The target is a helix-turn-helix domain-containing protein from Eubacteriales, possibly a single domain of it: MARKRRGGKGEEQARQSDTSDTLGEVLKAHRKRCGMTQEFVAEAVGVSCQAVSKWESGLSCPSTANLLTLAKLYGVSMEKLLRQAEAERRDTQAE

The starting binder is an antibody Fv: VH: QVQLVQSGAEVKKPGSSVKVSCKASGGSFRRSAYSWVRQAPGQGLEWMGRIVVFLDLPNYAQKFQGRVTITADESTSTAYMELSSLRSEDTAVYYCASRELYINRPYPVREIWGQGTMVTVSS VL: DIQMTQSPSSLSASVGDRVTITCRASQGISKYLAWYQQKPGKAPKLLIYDASSLYTGVPSRFSGSGSGTDFTFTISSLQPEDIATYYCQQKFQVPYTFGGGTKVEIK

Predicted structure:
């Protein structure tokens, strides 16, 4: 079970950590929708396969620059990615 | 069959800029990454940066960050590398290299190199 | 950045000898290593990609092995036309750094 962060003035870090978990699932879904391997995404972005794997599993969050590149690669806006991650977080919390 | 033809040799003064072109004929320019590698006389190969054409987003080695600009023009199938604030240490042969990016692997890697462009920086 | 340490820096061998060159990465790079041959005045020529895969048209006397941090390039029987400088390059993550090169000469 992935560790989640909470707290007052740590809201940005906690939100990024929560968004990281659900964002990873959203990123994985888009990659699979596009028919891409993690290896292809890694080469296109210029990062390691391990970095892509960690992003998709929620073990790390892509930088803003990498997220913008991923959005461009998957043919979606960064706003859509973040809204989808937020929607997934709400659904998980409501359960 | 992709061929890469680079612009001709240049002699530059310190403090100026140089822009080297790399024209691709054949192949899939948009679905390729274009890398720039330099080699000073008697020295090894040094990776400078690359651009993934369809993403239009370059990556640079930190050593060249702020001095190098790598671009691609899809309308002419030409990649460019511009190096500013030239120093004598920038005297080198500058190579472009292309690599096709395929969604599925494994299948044969295709990597093509240009002939190189000598840039001499002298007072 | 990933530093690539290549050794030896030069070697001299006889025709027919087995030649071995090593490349060490400062961190794990999985299989994402390439080997190049460069002759004076010419662009580098890709020989091996993904540590051990032979590039199209490359003679079978050239081979590569390794994974992680330690990689080996081998010429099973050195030929006169193999006089060149050989470079490794990691293709794991940008910047795609090169090793320092190994100059191979015939005795």
């Amino acid at each position: 079970m992935a560790r989640k962060r909470r707290g007052g003035k740590g809201e940005e870090q906690a939100r990024q950590s929560d968004t990281s978990d659900t964002l990873g699932e959203v990123l994985k879904a888009h990659r699979k929708r596009c028919g891409m391997t993690q290896e292809f995404v890694a080469e296109a972005v210029g990062v390691s396969c391990q970095a892509v794997s960690k992003w998709e599993s929620g073990l790390s969050c892509p930088s803003t620059a990498n997220l913008l590149t991923l959005a461009k690669l998957y043919g979606v806006s960064m706003e859509k990615l973040l809204r989808q991650a937020e929607a997934e977080r709400r659904d998980t919390q409501a359960e | 069959q992709v061929q890469l033809v680079q612009s001709g040799a240049e002699v530059k003064k310190p403090g100026s800029s140089v822009k080297v072109s790399c024209k691709a004929s054949g192949g899939s320019f948009r679905r390729s990454a274009y890398s720039w590698v330099r080699q000073a006389p008697g020295q090894g190969l040094e990776w400078m940066g690359r651009i993934v054409v369809f993403l239009d987003l370059p990556n640079y080695a930190q050593k060249f960050q702020g001095r190098v600009t790598i671009t691609a023009d899809e309308s002419t199938s030409t990649a460019y590398m511009e190096l500013s604030s030239l120093r004598s240490e920038d005297t080198a042969v500058y190579y472009c290299a292309s690599r096709e990016l395929y969604i599925n692997r494994p299948y044969p890697v295709r990597e093509i190199w240009g002939q190189g462009t000598m840039v001499t920086v002298s007072s | 950045d990933i530093q690539m340490t290549q050794s030896p820096s030069s070697l001299s061998a006889s025709v027919g000898d087995r030649v071995t060159i090593t490349c060490r990465a400062s961190q794990g790079i999985s299989k994402y290593l390439a080997w190049y041959q460069q002759k004076p005045g010419k662009a580098p020529k890709l020989l091996i990609y993904d540590a051990s895969s032979l590039y199209t048209g490359v003679p079978s006397r050239f081979s590569g092995s390794g994974s992680g941090t330690d990689f080996t390039f081998t010429i099973s029987s050195l030929q006169p036309e193999d006089i060149a400088t050989y470079y490794c390059q990691q293709k794991f993550q940008v910047p795609y750094t090169f090793g320092g090169g190994t100059k191979v000469e015939i005795k």

The site takes in the target's helical residues Glu39, Phe40, Glu43, Ala44, Val45, Cys49, Gln50, Thr69, Lys72 and Leu73, with Gly35, Met36, Gly46, Val47 and Ser48 in loops. Binder residues are marked HC or LC, for heavy or light chain, and numbered sequentially along each; unmarked residues are the target's.

Every structure and binding verdict here comes from computation, not experiment. Each trial is compared with the reference, the best design so far.

With isoleucine in place of HC Val52 and phenylalanine in place of HC Tyr102, is predicted binding tightened or loosened?

Result: Loosened greatly, by the look of it. The original residues only graze Ala44 and Phe40, respectively, yet the variant has no reliable pose. Such faint contacts explain little, and neither substitution can be singled out.

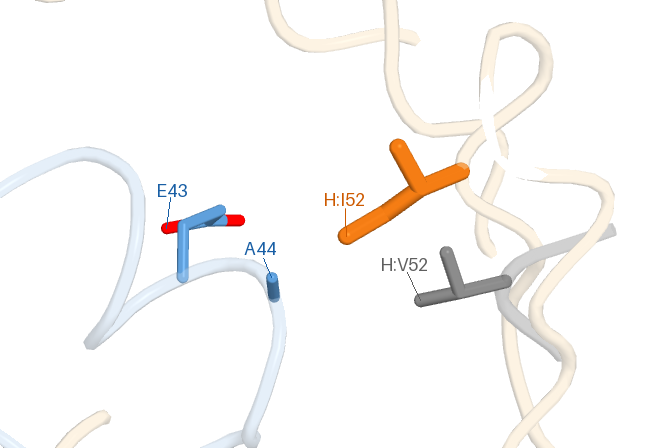
Isoleucine in place of HC Val52 near Glu43 and Ala44, with the old side chain gray, the new one orange and target residues blue. Throughout, dashed lines are the polar contacts of just the one model drawn; the text follows the consensus of the predictions, so the two can differ.

Should we prioritize a binder with lysine in place of HC Ile103 and threonine in place of HC Arg105?

Result: No; predicted binding falls steeply. In CDR-H3, HC Ile103 rests against Met36 and Phe40, while HC Arg105 forms salt bridges with Glu39 and Glu43. Putting charge on a greasy patch and removing it from an acidic one could each explain why no dependable complex emerges.

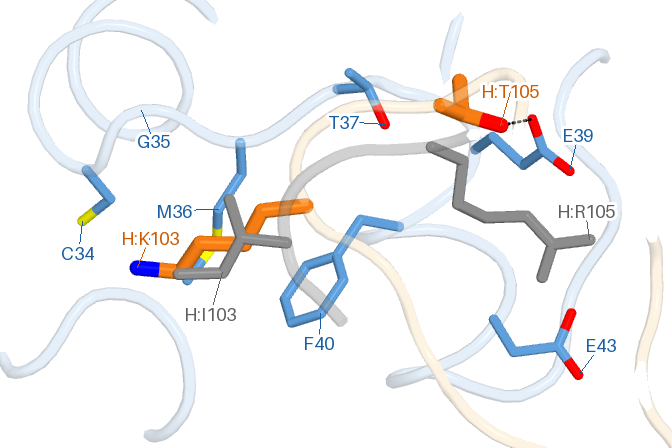
Lysine in place of HC Ile103 and threonine in place of HC Arg105, near Met36, Glu39, Phe40 and Glu43.

What is the call on histidine in place of HC Leu55: keep, cut or indifferent?

Result: Cut; modelled binding is far worse. This CDR-H2 leucine nestles against Ala44, Lys72 and Leu73, and its backbone hydrogen-bonds to Lys72. A flat, polar ring probably suits those surroundings poorly, and the variant cannot be placed with confidence.

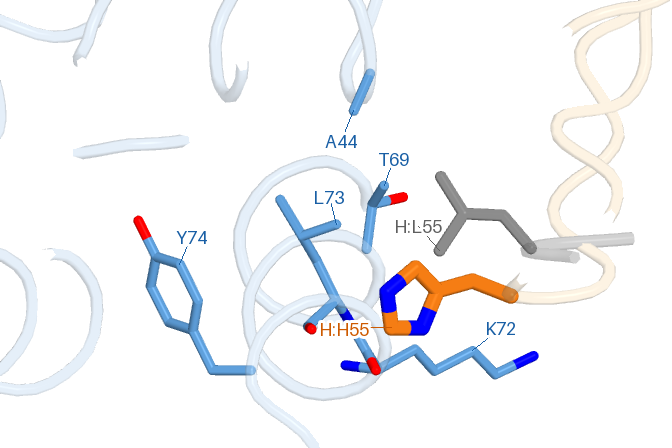
Histidine in place of HC Leu55, near Ala44, Lys72 and Leu73.

Suppose someone swaps in asparagine in place of HC Leu55. Would that be an upgrade?

Result: No, a large predicted downgrade, with the pose uncertain. Asparagine resembles leucine in size but brings an amide to Ala44 and Leu73. Similar bulk apparently cannot stand in for hydrophobic character.

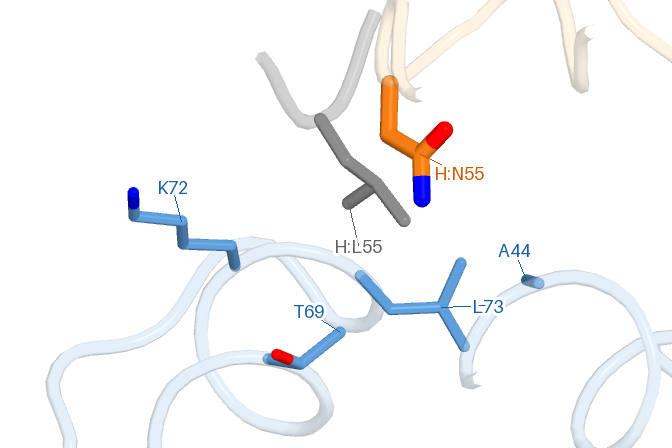
Asparagine in place of HC Leu55, near Ala44, Lys72 and Leu73.

Do glutamine in place of HC Arg50 and glutamate in place of HC Arg105 tighten or loosen the modelled binding?

Result: They appear to loosen it sharply, leaving no trustworthy pose. HC Arg50, in CDR-H2, hydrogen-bonds to the backbone of Glu43 and Ala44, which glutamine may be too short to reach. Glutamate at HC 105 would meanwhile face Glu39 and Glu43 with like charge. Either could be responsible.

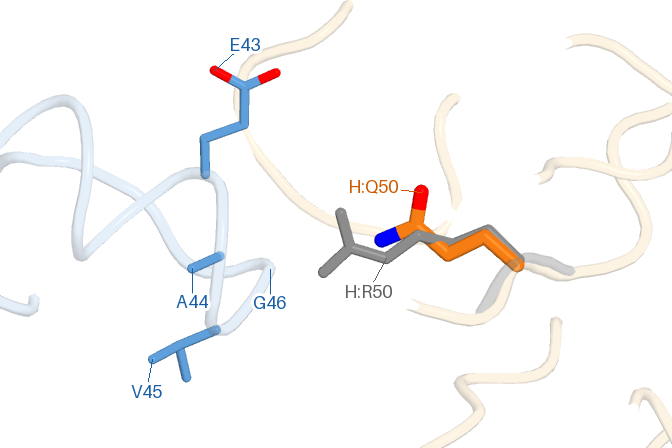
Glutamine in place of HC Arg50, overlaid on the reference pose near Glu43 and Ala44.

Does tyrosine in place of HC Arg50 deserve priority?

Result: No; expected binding drops a long way, and the binder's position is unresolved. Here the arginine changes alone. Its long, positive side chain suits backbone carbonyls such as those of Glu43 and Ala44, and a rigid, neutral ring probably cannot reproduce that bonding.

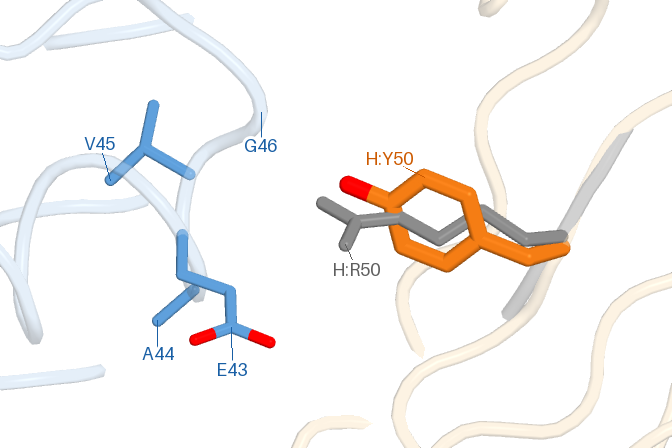
Tyrosine in place of HC Arg50, overlaid on the reference pose near Glu43 and Ala44.

Keep, cut or indifferent: tryptophan in place of HC Leu101?

Result: Cut; computed binding worsens greatly. The CDR-H3 leucine lies against Glu43, whereas the variant finds no convincing fit. Both side chains are hydrophobic, so the likelier trouble is tryptophan's bulk.

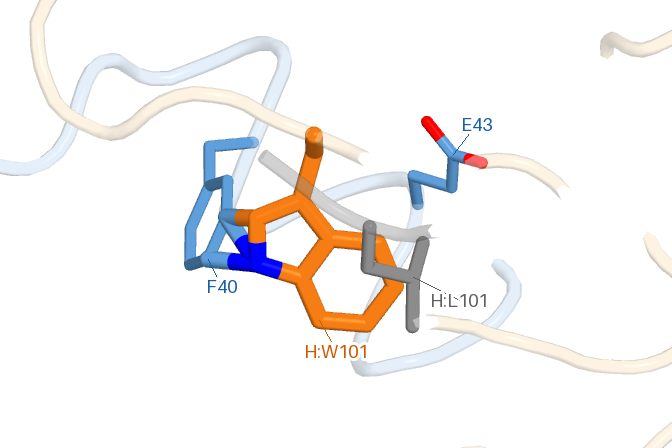
Tryptophan in place of HC Leu101, near Phe40 and Glu43.

Would glutamine in place of HC Leu55 be an upgrade?

Result: No, a steep downgrade in the prediction, without a settled pose. Glutamine offers more reach and flexibility than asparagine but remains polar. Together with histidine, these amides suggest that the patch at Ala44, Lys72 and Leu73 wants a nonpolar partner.

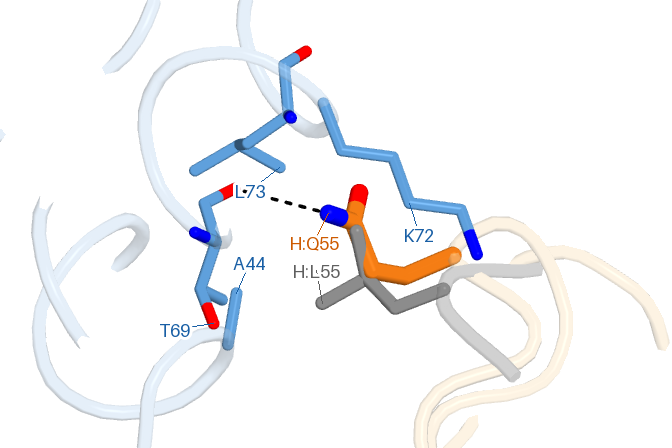
Glutamine in place of HC Leu55, near Ala44, Lys72 and Leu73.

With phenylalanine in place of LC Tyr96, is the predicted hold tighter or looser?

Result: Much looser, it seems. This CDR-L3 tyrosine merely brushes Glu43 and Gly46, yet removing its hydroxyl leaves the docking in doubt. The contacts do not explain so large an effect.

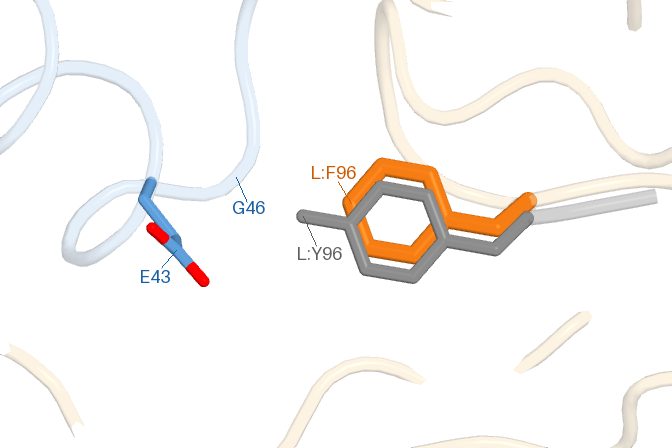
Phenylalanine in place of LC Tyr96, near Glu43 and Gly46.

Should asparagine in place of HC Arg99, with glycine in place of LC Ser30, move up our list?

Result: No, move it down; predicted binding falls heavily, and no firm pose appears. HC Arg99 lies along Glu43 and pairs with its charge, while LC Ser30 scarcely reaches Gln50. Losing the salt bridge is the likelier cause, though the substitutions are not tested separately.

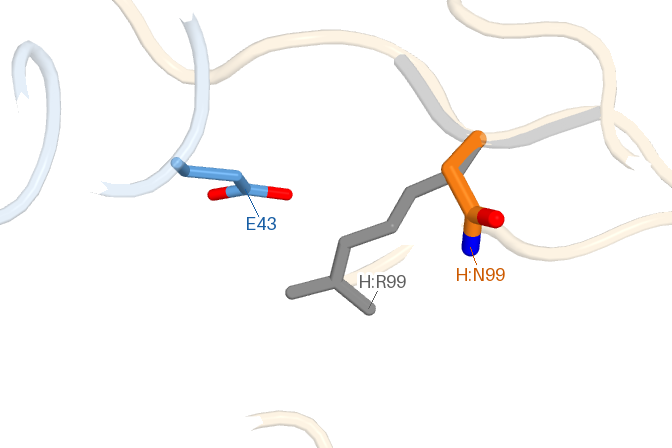
Asparagine in place of HC Arg99, overlaid on the reference pose near Glu43.

What call do we make on alanine in place of HC Arg50 with lysine in place of LC Val94?

Result: Cut; modelled binding is far poorer and the arrangement unclear. Alanine cannot make the arginine's hydrogen bonds to Glu43 and Ala44. LC Val94 sits against Gly46, with a hydrogen bond between their backbones, and lysine might disturb that close approach. Their shares of the loss are unknown.

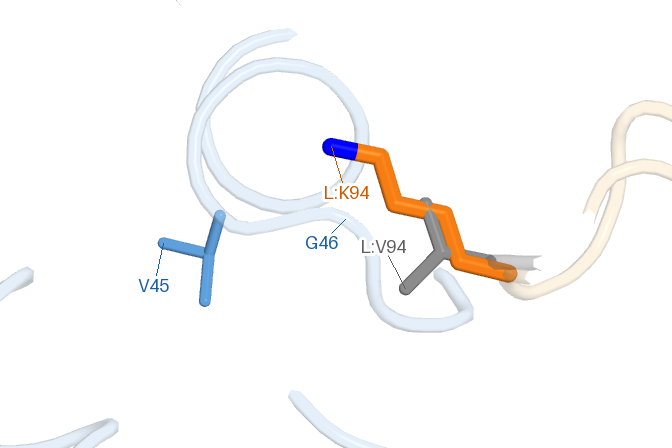
Lysine in place of LC Val94, overlaid on the reference pose near Val45 and Gly46.

Suppose we put valine in place of HC Asn59. Is that an upgrade?

Result: No, a major computed downgrade. The CDR-H2 asparagine hardly meets Val45, and the variant has no credible pose. That slight contact leaves the loss unexplained.

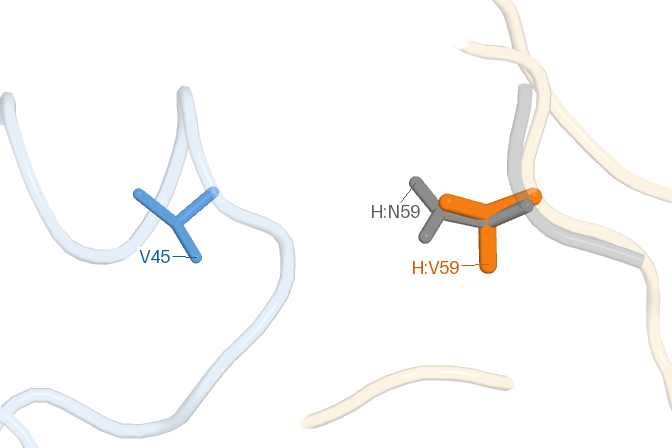
Valine in place of HC Asn59, near Val45.

Does aspartate in place of HC Tyr102 tighten or loosen predicted binding?

Result: Tightens it, by the look of it, and this design becomes the reference. Like tyrosine, aspartate only skims Phe40. Elsewhere, HC Leu57 gains contact with Val45, and LC Phe92 loses contact with Gln50. The aromatic ring seems dispensable, and the benefit may be indirect, through a small shift in how the binder sits.

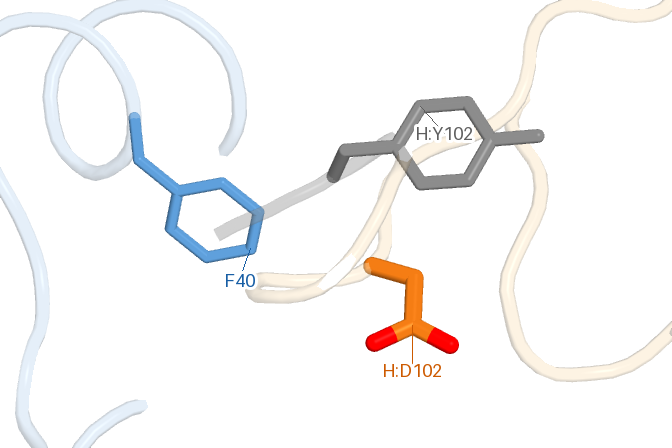
Aspartate in place of HC Tyr102, near Phe40.

Should we prioritize adding proline in place of HC Ile103 and proline in place of LC Gln93?

Result: Yes; predicted binding rises, and both carry forward into a new reference alongside HC Asp102. HC Pro103 keeps the contact with Met36 and Phe40, and LC Pro93 keeps that with Val47. LC Tyr32 now also meets Cys49, and LC Phe92 regains Gln50. Proline offers a nonpolar surface and may stiffen these CDR3 loops in a useful shape, but neither substitution can claim the credit alone.

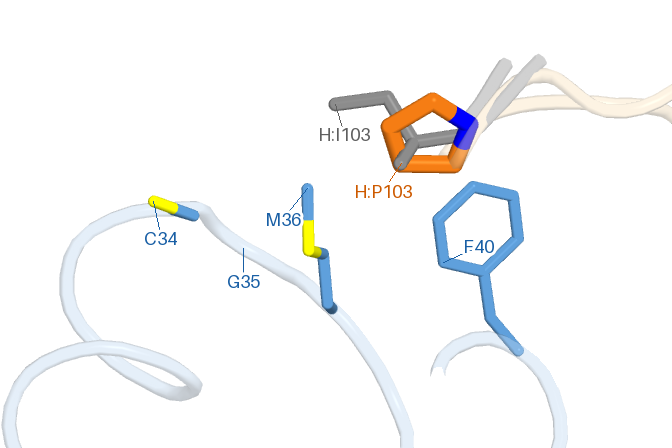
Proline in place of HC Ile103, near Met36 and Phe40.

Keep, cut or indifferent: glutamine in place of HC Leu55 with alanine in place of HC Leu57?

Result: Cut; expected binding worsens greatly, with no assured pose. Glutamine again brings polarity to Ala44, Lys72 and Leu73, while alanine shortens the side chain that meets Val45. Glutamine alone fares very poorly in the starting design, so this says little about alanine.

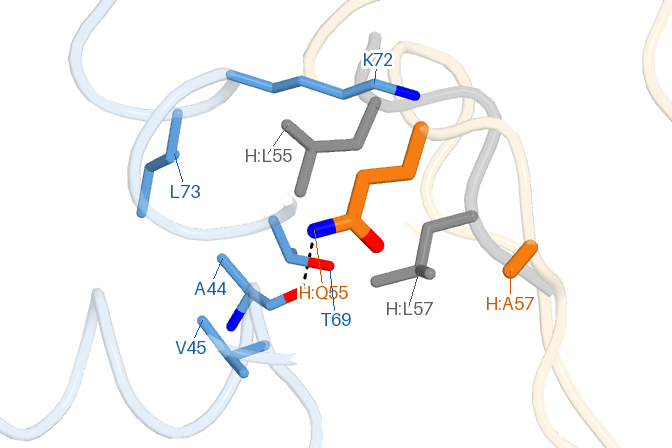
Glutamine in place of HC Leu55 and alanine in place of HC Leu57, near Ala44, Val45, Lys72 and Leu73.

The best design overall carries HC Asp102, HC Pro103 and LC Pro93. It has a confidently modelled interface and is predicted to bind far better than the start: VH: QVQLVQSGAEVKKPGSSVKVSCKASGGSFRRSAYSWVRQAPGQGLEWMGRIVVFLDLPNYAQKFQGRVTITADESTSTAYMELSSLRSEDTAVYYCASRELDPNRPYPVREIWGQGTMVTVSS VL: DIQMTQSPSSLSASVGDRVTITCRASQGISKYLAWYQQKPGKAPKLLIYDASSLYTGVPSRFSGSGSGTDFTFTISSLQPEDIATYYCQQKFPVPYTFGGGTKVEIK

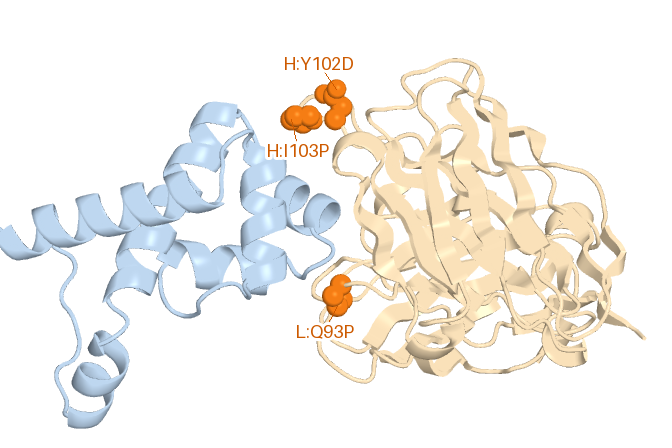
The final complex, with the target pale blue, the binder pale orange and side chains that differ from the start as orange spheres.

What, then, does this target want? Around its acidic helix, the predictions favor positive charge: HC Arg99 and HC Arg105 at Glu43, LC Lys31 at Glu39, and HC Arg50 at the backbone of Glu43 and Ala44. LC Tyr32 adds a hydrogen bond to Glu39. Among these, only HC Arg50 is tested alone.

They also favor well-fitting nonpolar side chains: HC Leu55 at Ala44, Lys72 and Leu73, HC Leu101 at Phe40, Glu43 and Ala44, and proline, as a pair, at HC 103 and LC 93. HC Phe54, HC Leu57, LC Phe92 and LC Val94 complete the modelled packing, while HC 102 does better with aspartate than tyrosine.

They argue against polar residues at HC 55, tryptophan at HC 101 and giving up the interface arginines. LC Tyr96 and HC Asn59 also seem worth preserving, since a faint contact does not make a position safe to change.